Notebook: changes to a minibinder against phenylacetic acid degradation protein

Target, phenylacetic acid degradation protein from Zavarzinia (possibly one domain of it): MAVPQPAAAFPGFLGLIGPVRTEKPDGSHWVFSFTVGDQHLNPGGVCHGGMLMSFADHVLGTVVWEAIGYKPCSTITLNCDFATAAKPGDQVEGEATITRITKSLVFVRGQLTVRGHVVLQANGIWKVLGA
Starting binder, a minibinder of 90 residues: MSALDRAYDAARDIVERMYSRYPGVRFDFEGEATERRNADGEPFYEVFVKVTRRGASDDDADYFEFYLMPDGSLIQAFLYSKEAYDRARR

Predicted complex (target, then binder):
């Protein structure tokens, strides 16, 4: 089932790499996904690792941003392990879980899946700006 | 110009640019920008906008939420289903 997509390009970097779904359909839990299109492919015909990393940064960063009360934050570290390829037409889904919040740093982990199978596993550290 | 006005104008500019190639588009800005405060008490602005292309139903409209800084710079943008949009607007 296709997720809601704007008729026009989404603003900023998310539009460049998109279309990307980012919403809370139940008001409580994030849903993050994108469908692998031709614009996402590497020369080998699978989703580019850089696209998967960019999507992971968005997923983890959005969860962090909300968890710290909408304060400005930025990526310090994003470590990604590429478990399997994503292919044209695959719907890539993302999720993230905060593991620790300190005064100035947020530790987070997440994963990207296709039909329940892990494509990428991530962990990262975000800086709370101005802290 | 107030920070509320800058936020509203920024959101309007974004959607107008996004839909510049679509004739007959209607933008419904669900009120003016709303001031919110982050956990440190710093202000930011929330703008909801429904974009209806000519001939599209409410189920086919694009439902956005934008968060903007007082200077009008974009913090974040979200696309919602109609149900999620109605819920997020309170």
């Amino acid at each position: 089932m296709a997720v809601p997509q704007p008729a026009a390009a989404f603003p900023g970097f998310l539009g460049l790499i998109g279309p990307v779904r980012t919403e809370k359909p139940d008001g409580s839990h994030w849903v993050f996904s994108f469908t692998v299109g031709d614009q996402h492919l590497n020369p080998g015909g699978v989703c580019h690792g850089g696209m998967l990393m960019s999507f992971a940064d968005h997923v983890l960063g959005t969860v962090v941003w909300e968890a710290i009360g909408y304060k400005p934050c930025s990526t310090i570290t994003l470590n990604c392990d590429f478990a399997t390829a994503a292919k044209p037409g695959d719907q890539v889904e993302g999720e993230a879980t905060i593991t620790r919040i300190t005064k100035s740093l947020v530790f987070v982990r997440g994963q990207l899946t296709v039909r329940g199978h892990v494509v990428l596993q991530a962990n990262g550290i975000w800086k709370v700006l101005g802290a | 110009m107030s920070a509320l006005d800058r936020a509203y104008d920024a959101a309007r500019d974004i959607v107008e640019r996004m839909y510049s190639r679509y004739p007959g588009v209607r933008f419904d800005f669900e009120g003016e920008a709303t001031e919110r405060r982050n956990a440190d008490g710093e202000p930011f602005y929330e703008v909801f906008v429904k974009v209806t292309r000519r001939g599209a139903s409410d189920d086919d409209a694009d439902y956005f939420e934008f968060y903007l800084m007082p200077d009008g710079s974009l913090i974040q943008a979200f696309l919602y289903s109609k149900e999620a949009y109605d819920r997020a607007r309170r």

Every structure and every binding outcome below is a prediction computed from modeled complexes of the target and the binder; nothing here has been measured.

1. L79->A, in strand 4 of the binder. The complex formed by the target and the binder bearing L79->A is predicted to be about as tight as the one with the starting design, so the start remains the current lead. L79 lies against the target's P4, Q5, P6 and F10. The shorter A79 keeps P6 and F10 but no longer reaches P4 or Q5, and the backbone hydrogen bond from the binder's S81 to the target's E23 also disappears from the model. Those losses would suggest weaker binding, so the contacts don't explain the near-tie.

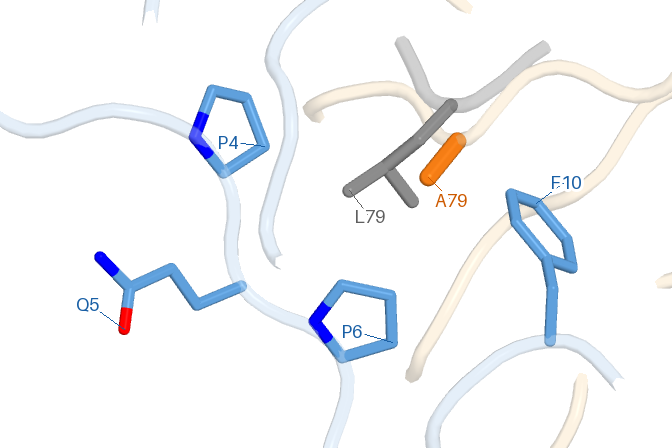
Close-up of L79->A with the old side chain in gray, the new one in orange and the target's P4, Q5, P6 and F10 in blue. Dashes in these pictures mark polar contacts in a single prediction; the text follows the consensus of the predictions, so the two can differ.

2. A84->T, in helix 2 of the binder. Consider A84->T, which is predicted to improve binding over the current lead. A84 rests on the target's P25, a small nonpolar contact. T84 instead sits against the target's E23 and hydrogen-bonds to it. Nearby, the binder's S81 also gains a hydrogen bond to E23, and Y67 now meets the target's Y70, while F64 lets go of P6. A likely reason for the gain is that threonine brings a small polar group to an acidic residue that can use one. This mutant becomes the current lead.

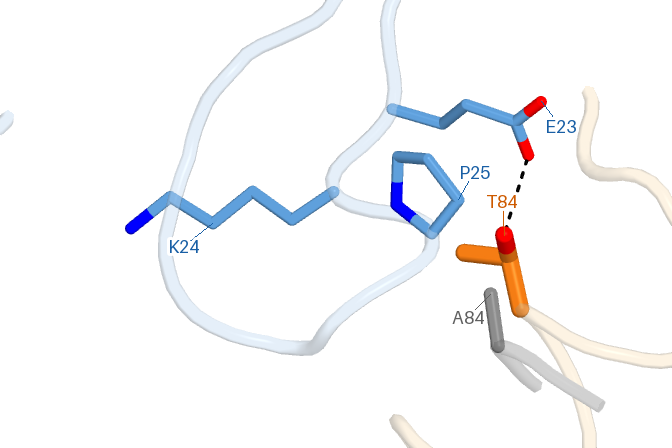
Close-up of A84->T with the target's E23, K24 and P25.

3. Y19->R, in helix 1 of the binder. I'd call Y19->R a predicted loser for binding the target, and the current lead stays. Y19 lies on the target's A8. R19 finds no lasting contact with the target at all. The binder's Y22 partly compensates, picking up P4, A9 and a hydrogen bond to the backbone of A8, but M18 loses P11, Y67 loses Y70 and L79 loses P4. The probable problem is a charged side chain replacing an aromatic one beside a small nonpolar residue, with no acidic partner in reach.

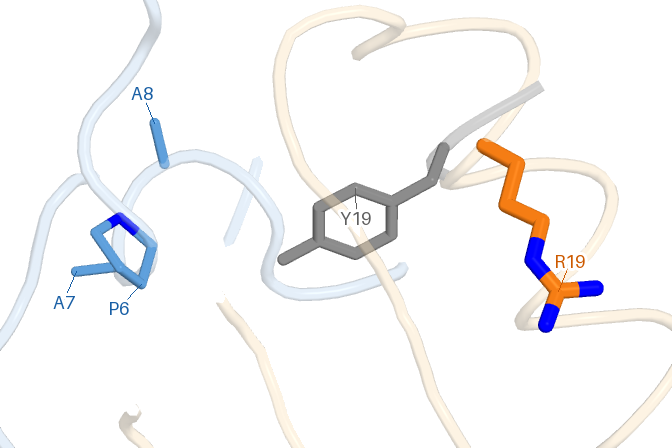
Close-up of Y19->R with the target's P6, A7 and A8.

4. F64->Y, in strand 3 of the binder. With F64->Y in place, the binder is predicted to outbind the current lead, and it takes over that role. F64 lies against the target's F10, and Y64 does the same. The two side chains differ by one hydroxyl group, and the modeled contacts show no new partner for it. The aromatic contact clearly survives the change, but the contacts don't say where the improvement comes from.

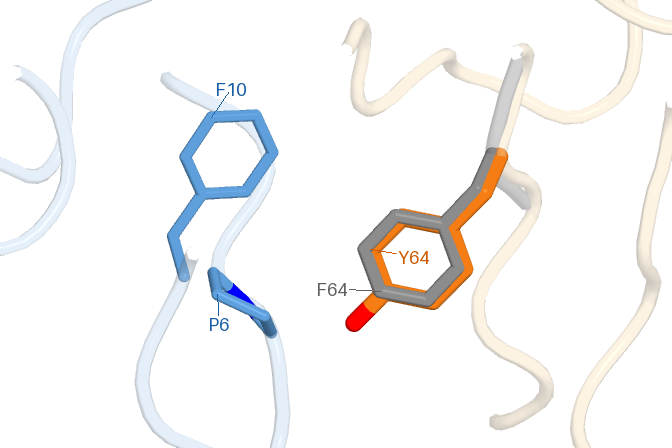
Close-up of F64->Y with the target's P6 and F10.

5. Y67->F, also in strand 3. The complex formed by the target and the binder bearing Y67->F is likely no different in strength from the current lead, which is kept. Y67 rests on two aromatic residues of the target, W65 and Y70, and F67 rests on the same two. Here a hydroxyl group is removed rather than added, and it was making no hydrogen bond to the target in the model. That fits the flat result: the ring appears to do the work.

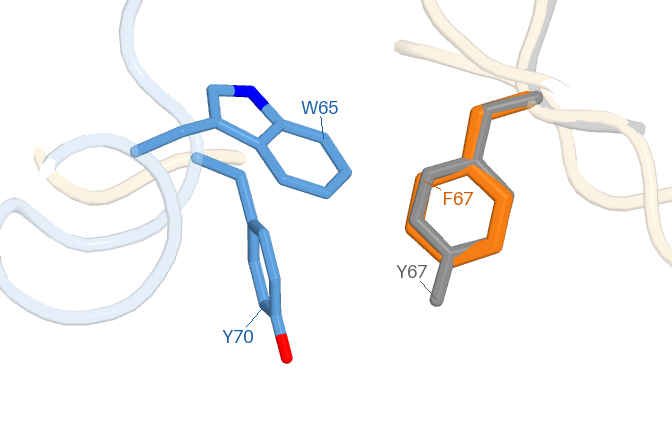
Close-up of Y67->F with the target's W65 and Y70.

6. S81->A, in the loop after strand 4 of the binder. Consider S81->A, which is predicted to worsen binding by a large margin; the lead is unchanged. S81 holds the target's E23 twice, through a backbone hydrogen bond and through one from its side chain. A81 makes neither, and has only marginal contact with P4 and E23. Farther off, the binder's A39 loses G69 and R87 loses D26. Alanine has no hydroxyl to offer the acidic E23, which probably accounts for part of the drop.

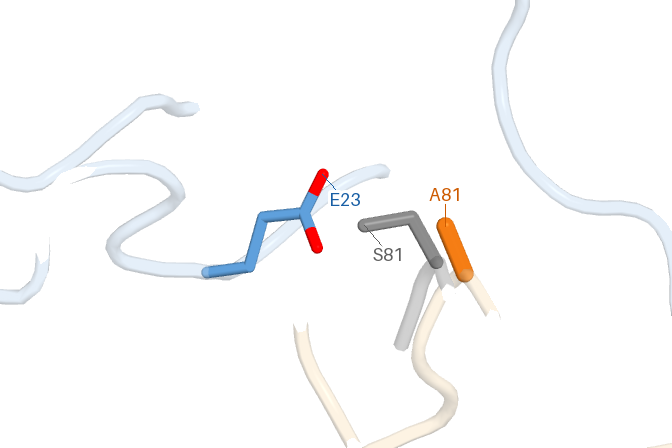
Close-up of S81->A with the target's E23.

7. L74->F, in the loop before strand 4 of the binder. I'd call L74->F a clear loser for binding the target, going by the prediction, and the current lead stands. L74 sits on the target's P11. With F74 the model no longer settles on a trustworthy arrangement of the two proteins, so there are no new contacts to read. One possibility is that the larger, more rigid ring doesn't fit the space leucine fills, though without a reliable structure that stays a guess.

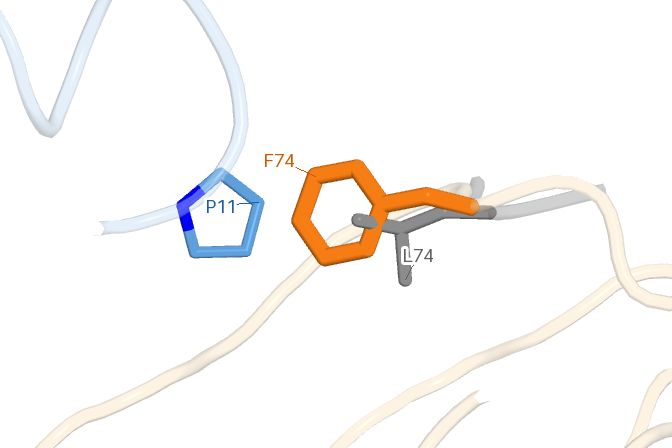
Close-up of L74->F with the target's P11.

8. A77->R, in strand 4 of the binder. With A77->R in place, the binder is predicted to fall far short of the current lead, which carries on. A77 is a small residue resting on the target's F10. For R77, again, the model gives no dependable placement against the target. Arginine is much larger than alanine and carries a charge, and F10 is an aromatic residue that offers no opposite charge, so crowding and a stranded charge are both plausible causes.

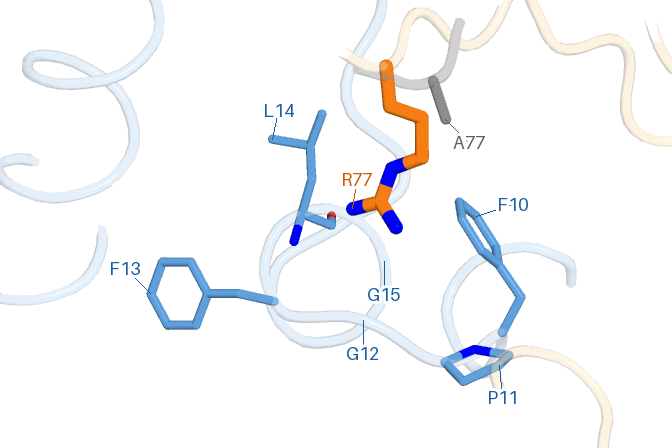
Close-up of A77->R with the target's F10, P11, G12, F13, L14 and G15.

9. S81->R, a second change at this loop position. The complex formed by the target and the binder bearing S81->R is predicted to be much looser than with the current lead, so the lead doesn't move. S81 makes its two hydrogen bonds to the target's E23. R81 replaces them with a salt bridge to E23, but it also comes close to R21, a target residue of the same charge. The binder's A39 loses G69 and Y67 loses Y70. The salt bridge evidently doesn't make up for what goes missing, and repulsion from R21 may add to the cost.

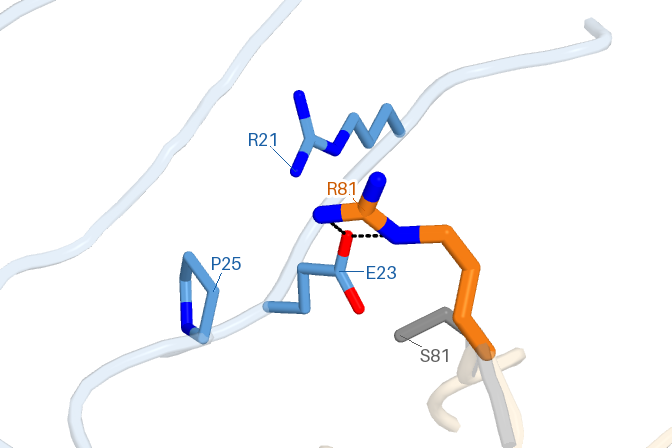
Close-up of S81->R with the target's R21, E23 and P25.

10. E30->Q, F78->H and Y80->Q together, in strand 1, strand 4 and the loop that follows it. Consider this triple mutant, which is predicted to improve binding and becomes the current lead. Position 30 has no lasting contact with the target before or after. F78 touches the target's T22, W30 and W65; H78 keeps the first two and gives up W65. Y80 and Q80 both lie against E23. Elsewhere, the backbone of the binder's L79 now pairs with that of T22 and R36 reaches Y70, while Y22 loses a hydrogen bond to the backbone of A7, D40 loses a salt bridge with K71, and Y67 loses Y70. The added backbone pairing may help, but with three changes at once none can be given the credit.

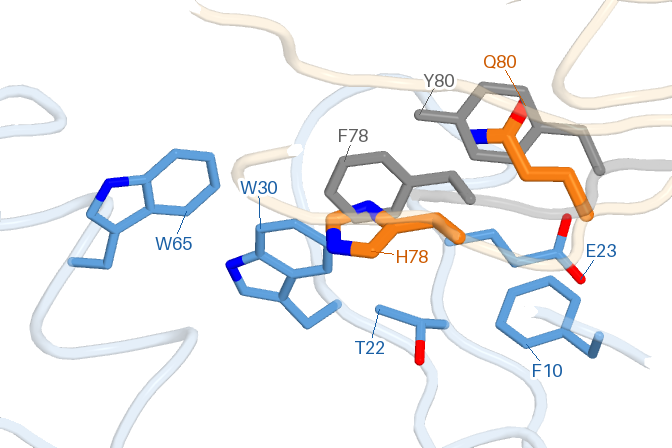
Close-up of F78->H and Y80->Q with the target's F10, T22, E23, W30 and W65.

11. N38->D, A77->L and L79->V together, in strands 1 and 4. I'd call this combination a predicted loser for binding the target, so the current lead holds. D38 keeps the same neighbors as N38, the target's Y70 and K71. L77 stays on F10 and adds L14 and P19. V79 keeps V20 and the backbone pairing with T22, but trades P6 and F10 for M1 and P19. The whole binder shifts in the model, and M18 loses P11, Y64 loses F10 and R87 loses D26. The shift may reflect the bulkier residue at position 77, but the three changes can't be separated.

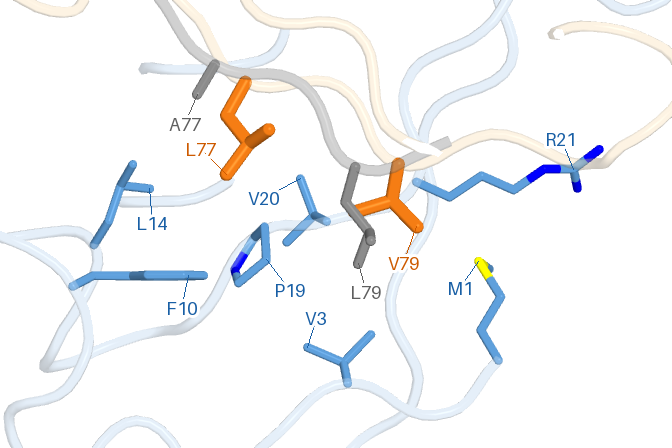
Close-up of L79->V and A77->L with the target's M1, V3, F10, L14, P19, V20 and R21.

12. E83->F, in helix 2 of the binder. With E83->F in place, the binder is predicted to match the current lead, which is retained. Both E83 and F83 only graze the target's P25. Small rearrangements elsewhere run both ways: I14 gains F10 and Q76 gains T62, while M18 loses P11, R36 loses Y70 and L79 loses P6. A side chain with so little contact probably has little influence, whether it is charged or aromatic.

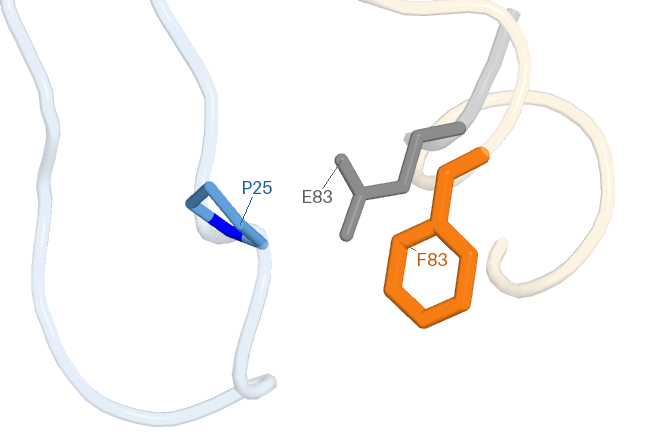
Close-up of E83->F with the target's P25.

13. Q80->R, in the loop after strand 4. The complex formed by the target and the binder bearing Q80->R is predicted to be far looser than with the current lead, which stays in place. Q80 rests on the target's E23. R80 does too, and adds a hydrogen bond to the backbone of T22, so locally it looks like a gain. Against that, L79 loses its backbone pairing with T22 and R87 loses D26. The lost pairing may matter, but the contacts don't fully explain so large a drop.

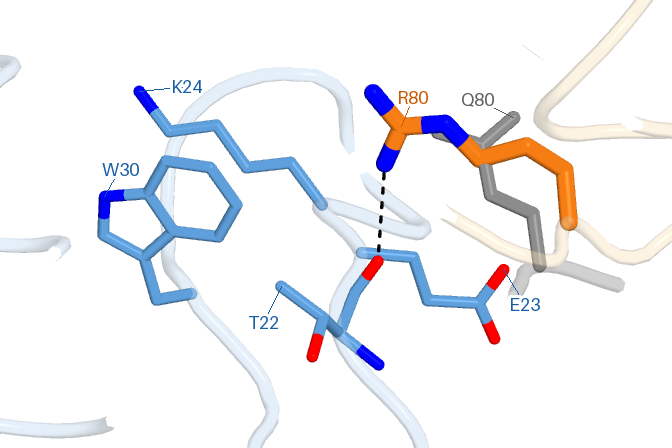
Close-up of Q80->R with the target's T22, E23, K24 and W30.

14. T52->R, in strand 2 of the binder. Consider T52->R, which is predicted to improve binding; it is the new current lead. T52 has no lasting contact with the target, and R52 only brushes Q5. More changes nearby: Y22 regains its hydrogen bond to the backbone of the target's A7 and meets P6, and M18 adds A8, though L79 gives up P6. A longer polar side chain seems to be tolerated beside the polar Q5, but its own contact is too slight to account for the gain.

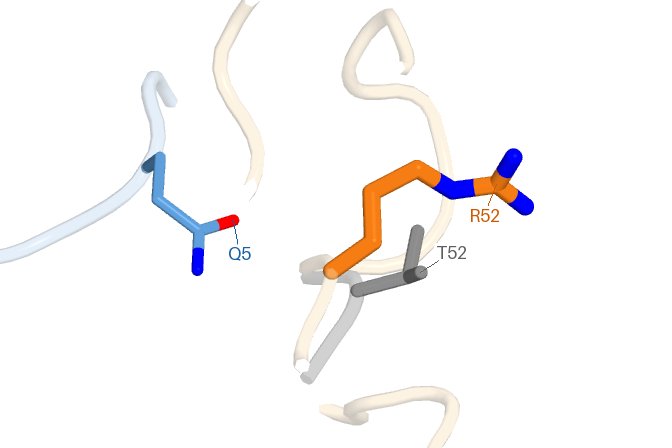
Close-up of T52->R with the target's Q5.

15. Y67->R, back in strand 3. I'd call Y67->R a heavy loser for binding the target, as predicted, and the current lead is kept. Y67 lies on the target's W65, and R67 still does. R36 gains a hydrogen bond to Y70, and F44 and Q76 gain W65 and L14. But M18 loses its backbone pairing with A9, Y19 loses A8, and Y22 loses its hydrogen bond to the backbone of A7. Phenylalanine was neutral here and arginine is not, which suggests that the position wants an aromatic ring rather than a charge.

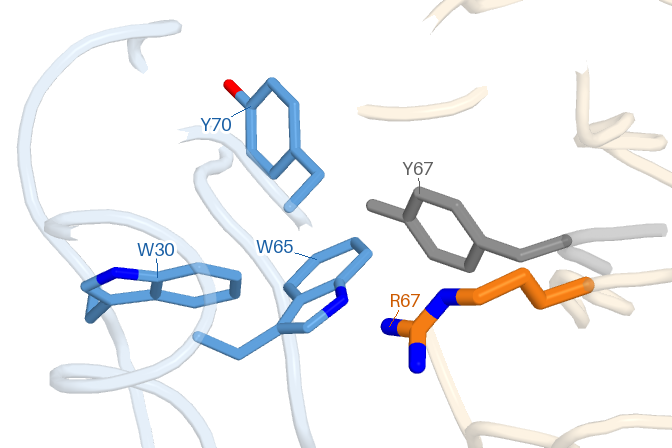
Close-up of Y67->R with the target's W30, W65 and Y70.

16. M18->F, in helix 1 of the binder. With M18->F in place, the binder is predicted to badly underperform the current lead, which is unchanged. M18 touches the target's A8, A9, F10 and P11, and its backbone pairs with that of A9. F18 keeps A9 and F10 and adds P6, but loses A8, P11 and the backbone pairing. The binder also shifts, costing Y19 its contact with A8, Y22 its hydrogen bond to A7 and F27 its contact with P6. A stiff ring probably can't follow this surface as the flexible methionine does.

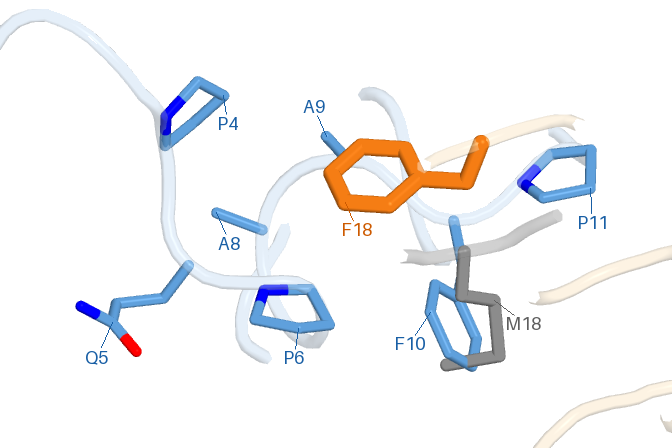
Close-up of M18->F with the target's P4, Q5, P6, A8, A9, F10 and P11.

17. A77->Y, in strand 4. The complex formed by the target and the binder bearing A77->Y is predicted to be looser than with the current lead, which stays. A77 touches only the target's F10. Y77 keeps F10, adds P11 and L14, and hydrogen-bonds to the backbone of P11 and G15. In exchange, L74 loses P11 and Q80 loses its hydrogen bond to the backbone of T22. More contact at this position doesn't bring better predicted binding, perhaps because the large side chain displaces its neighbors.

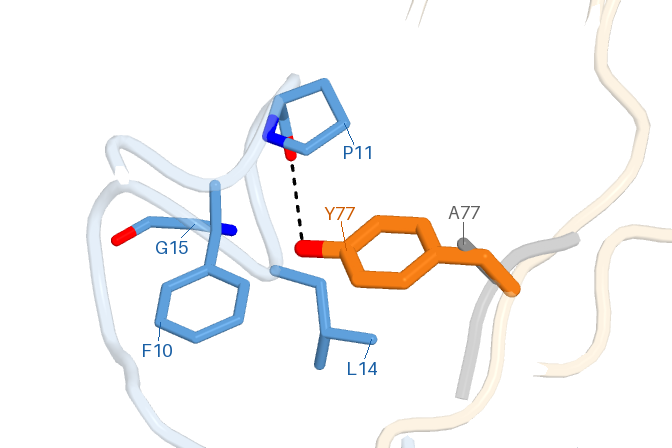
Close-up of A77->Y with the target's F10, P11, L14 and G15.

The best design is therefore the mutant from paragraph 14, carrying E30->Q, T52->R, F64->Y, F78->H, Y80->Q and A84->T. It is predicted to bind far better than the start.

Final binder: MSALDRAYDAARDIVERMYSRYPGVRFDFQGEATERRNADGEPFYEVFVKVRRRGASDDDADYYEFYLMPDGSLIQAHLQSKETYDRARR

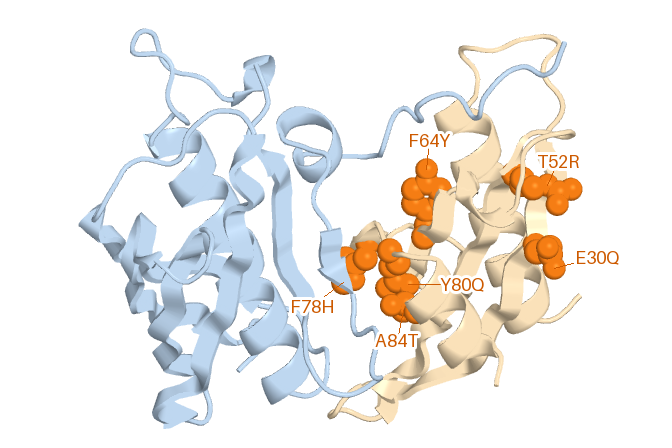
The whole final complex, with the target in pale blue, the binder in pale orange and the side chains that differ from the start as orange spheres.

What this target wants from a binder, as far as the predictions go, is a close fit to its nonpolar loop from P4 to P11 and small polar partners around E23. Facing the loop, they favor methionine at 18, tyrosine at 19, leucine at 74 and an aromatic residue at 64. Position 77 should stay small: arginine and tyrosine both do worse there, as does leucine, though only in a combination. Position 67 wants a ring for the target's W65, with or without a hydroxyl.

Near E23, the predictions favor serine at 81 and threonine at 84. Glutamine at 80 is favored over arginine, though its advantage over the original tyrosine is untested alone, as is that of histidine at 78. Arginine helps at 52, on the edge, yet hurts at 19, 67, 77, 80 and 81, so positive charge is best kept out of the core contacts. Position 83 seems free to vary, and 79 tolerates alanine. The binder's A39 and R87 also hold the target in the final model, but neither was changed, so their importance remains open.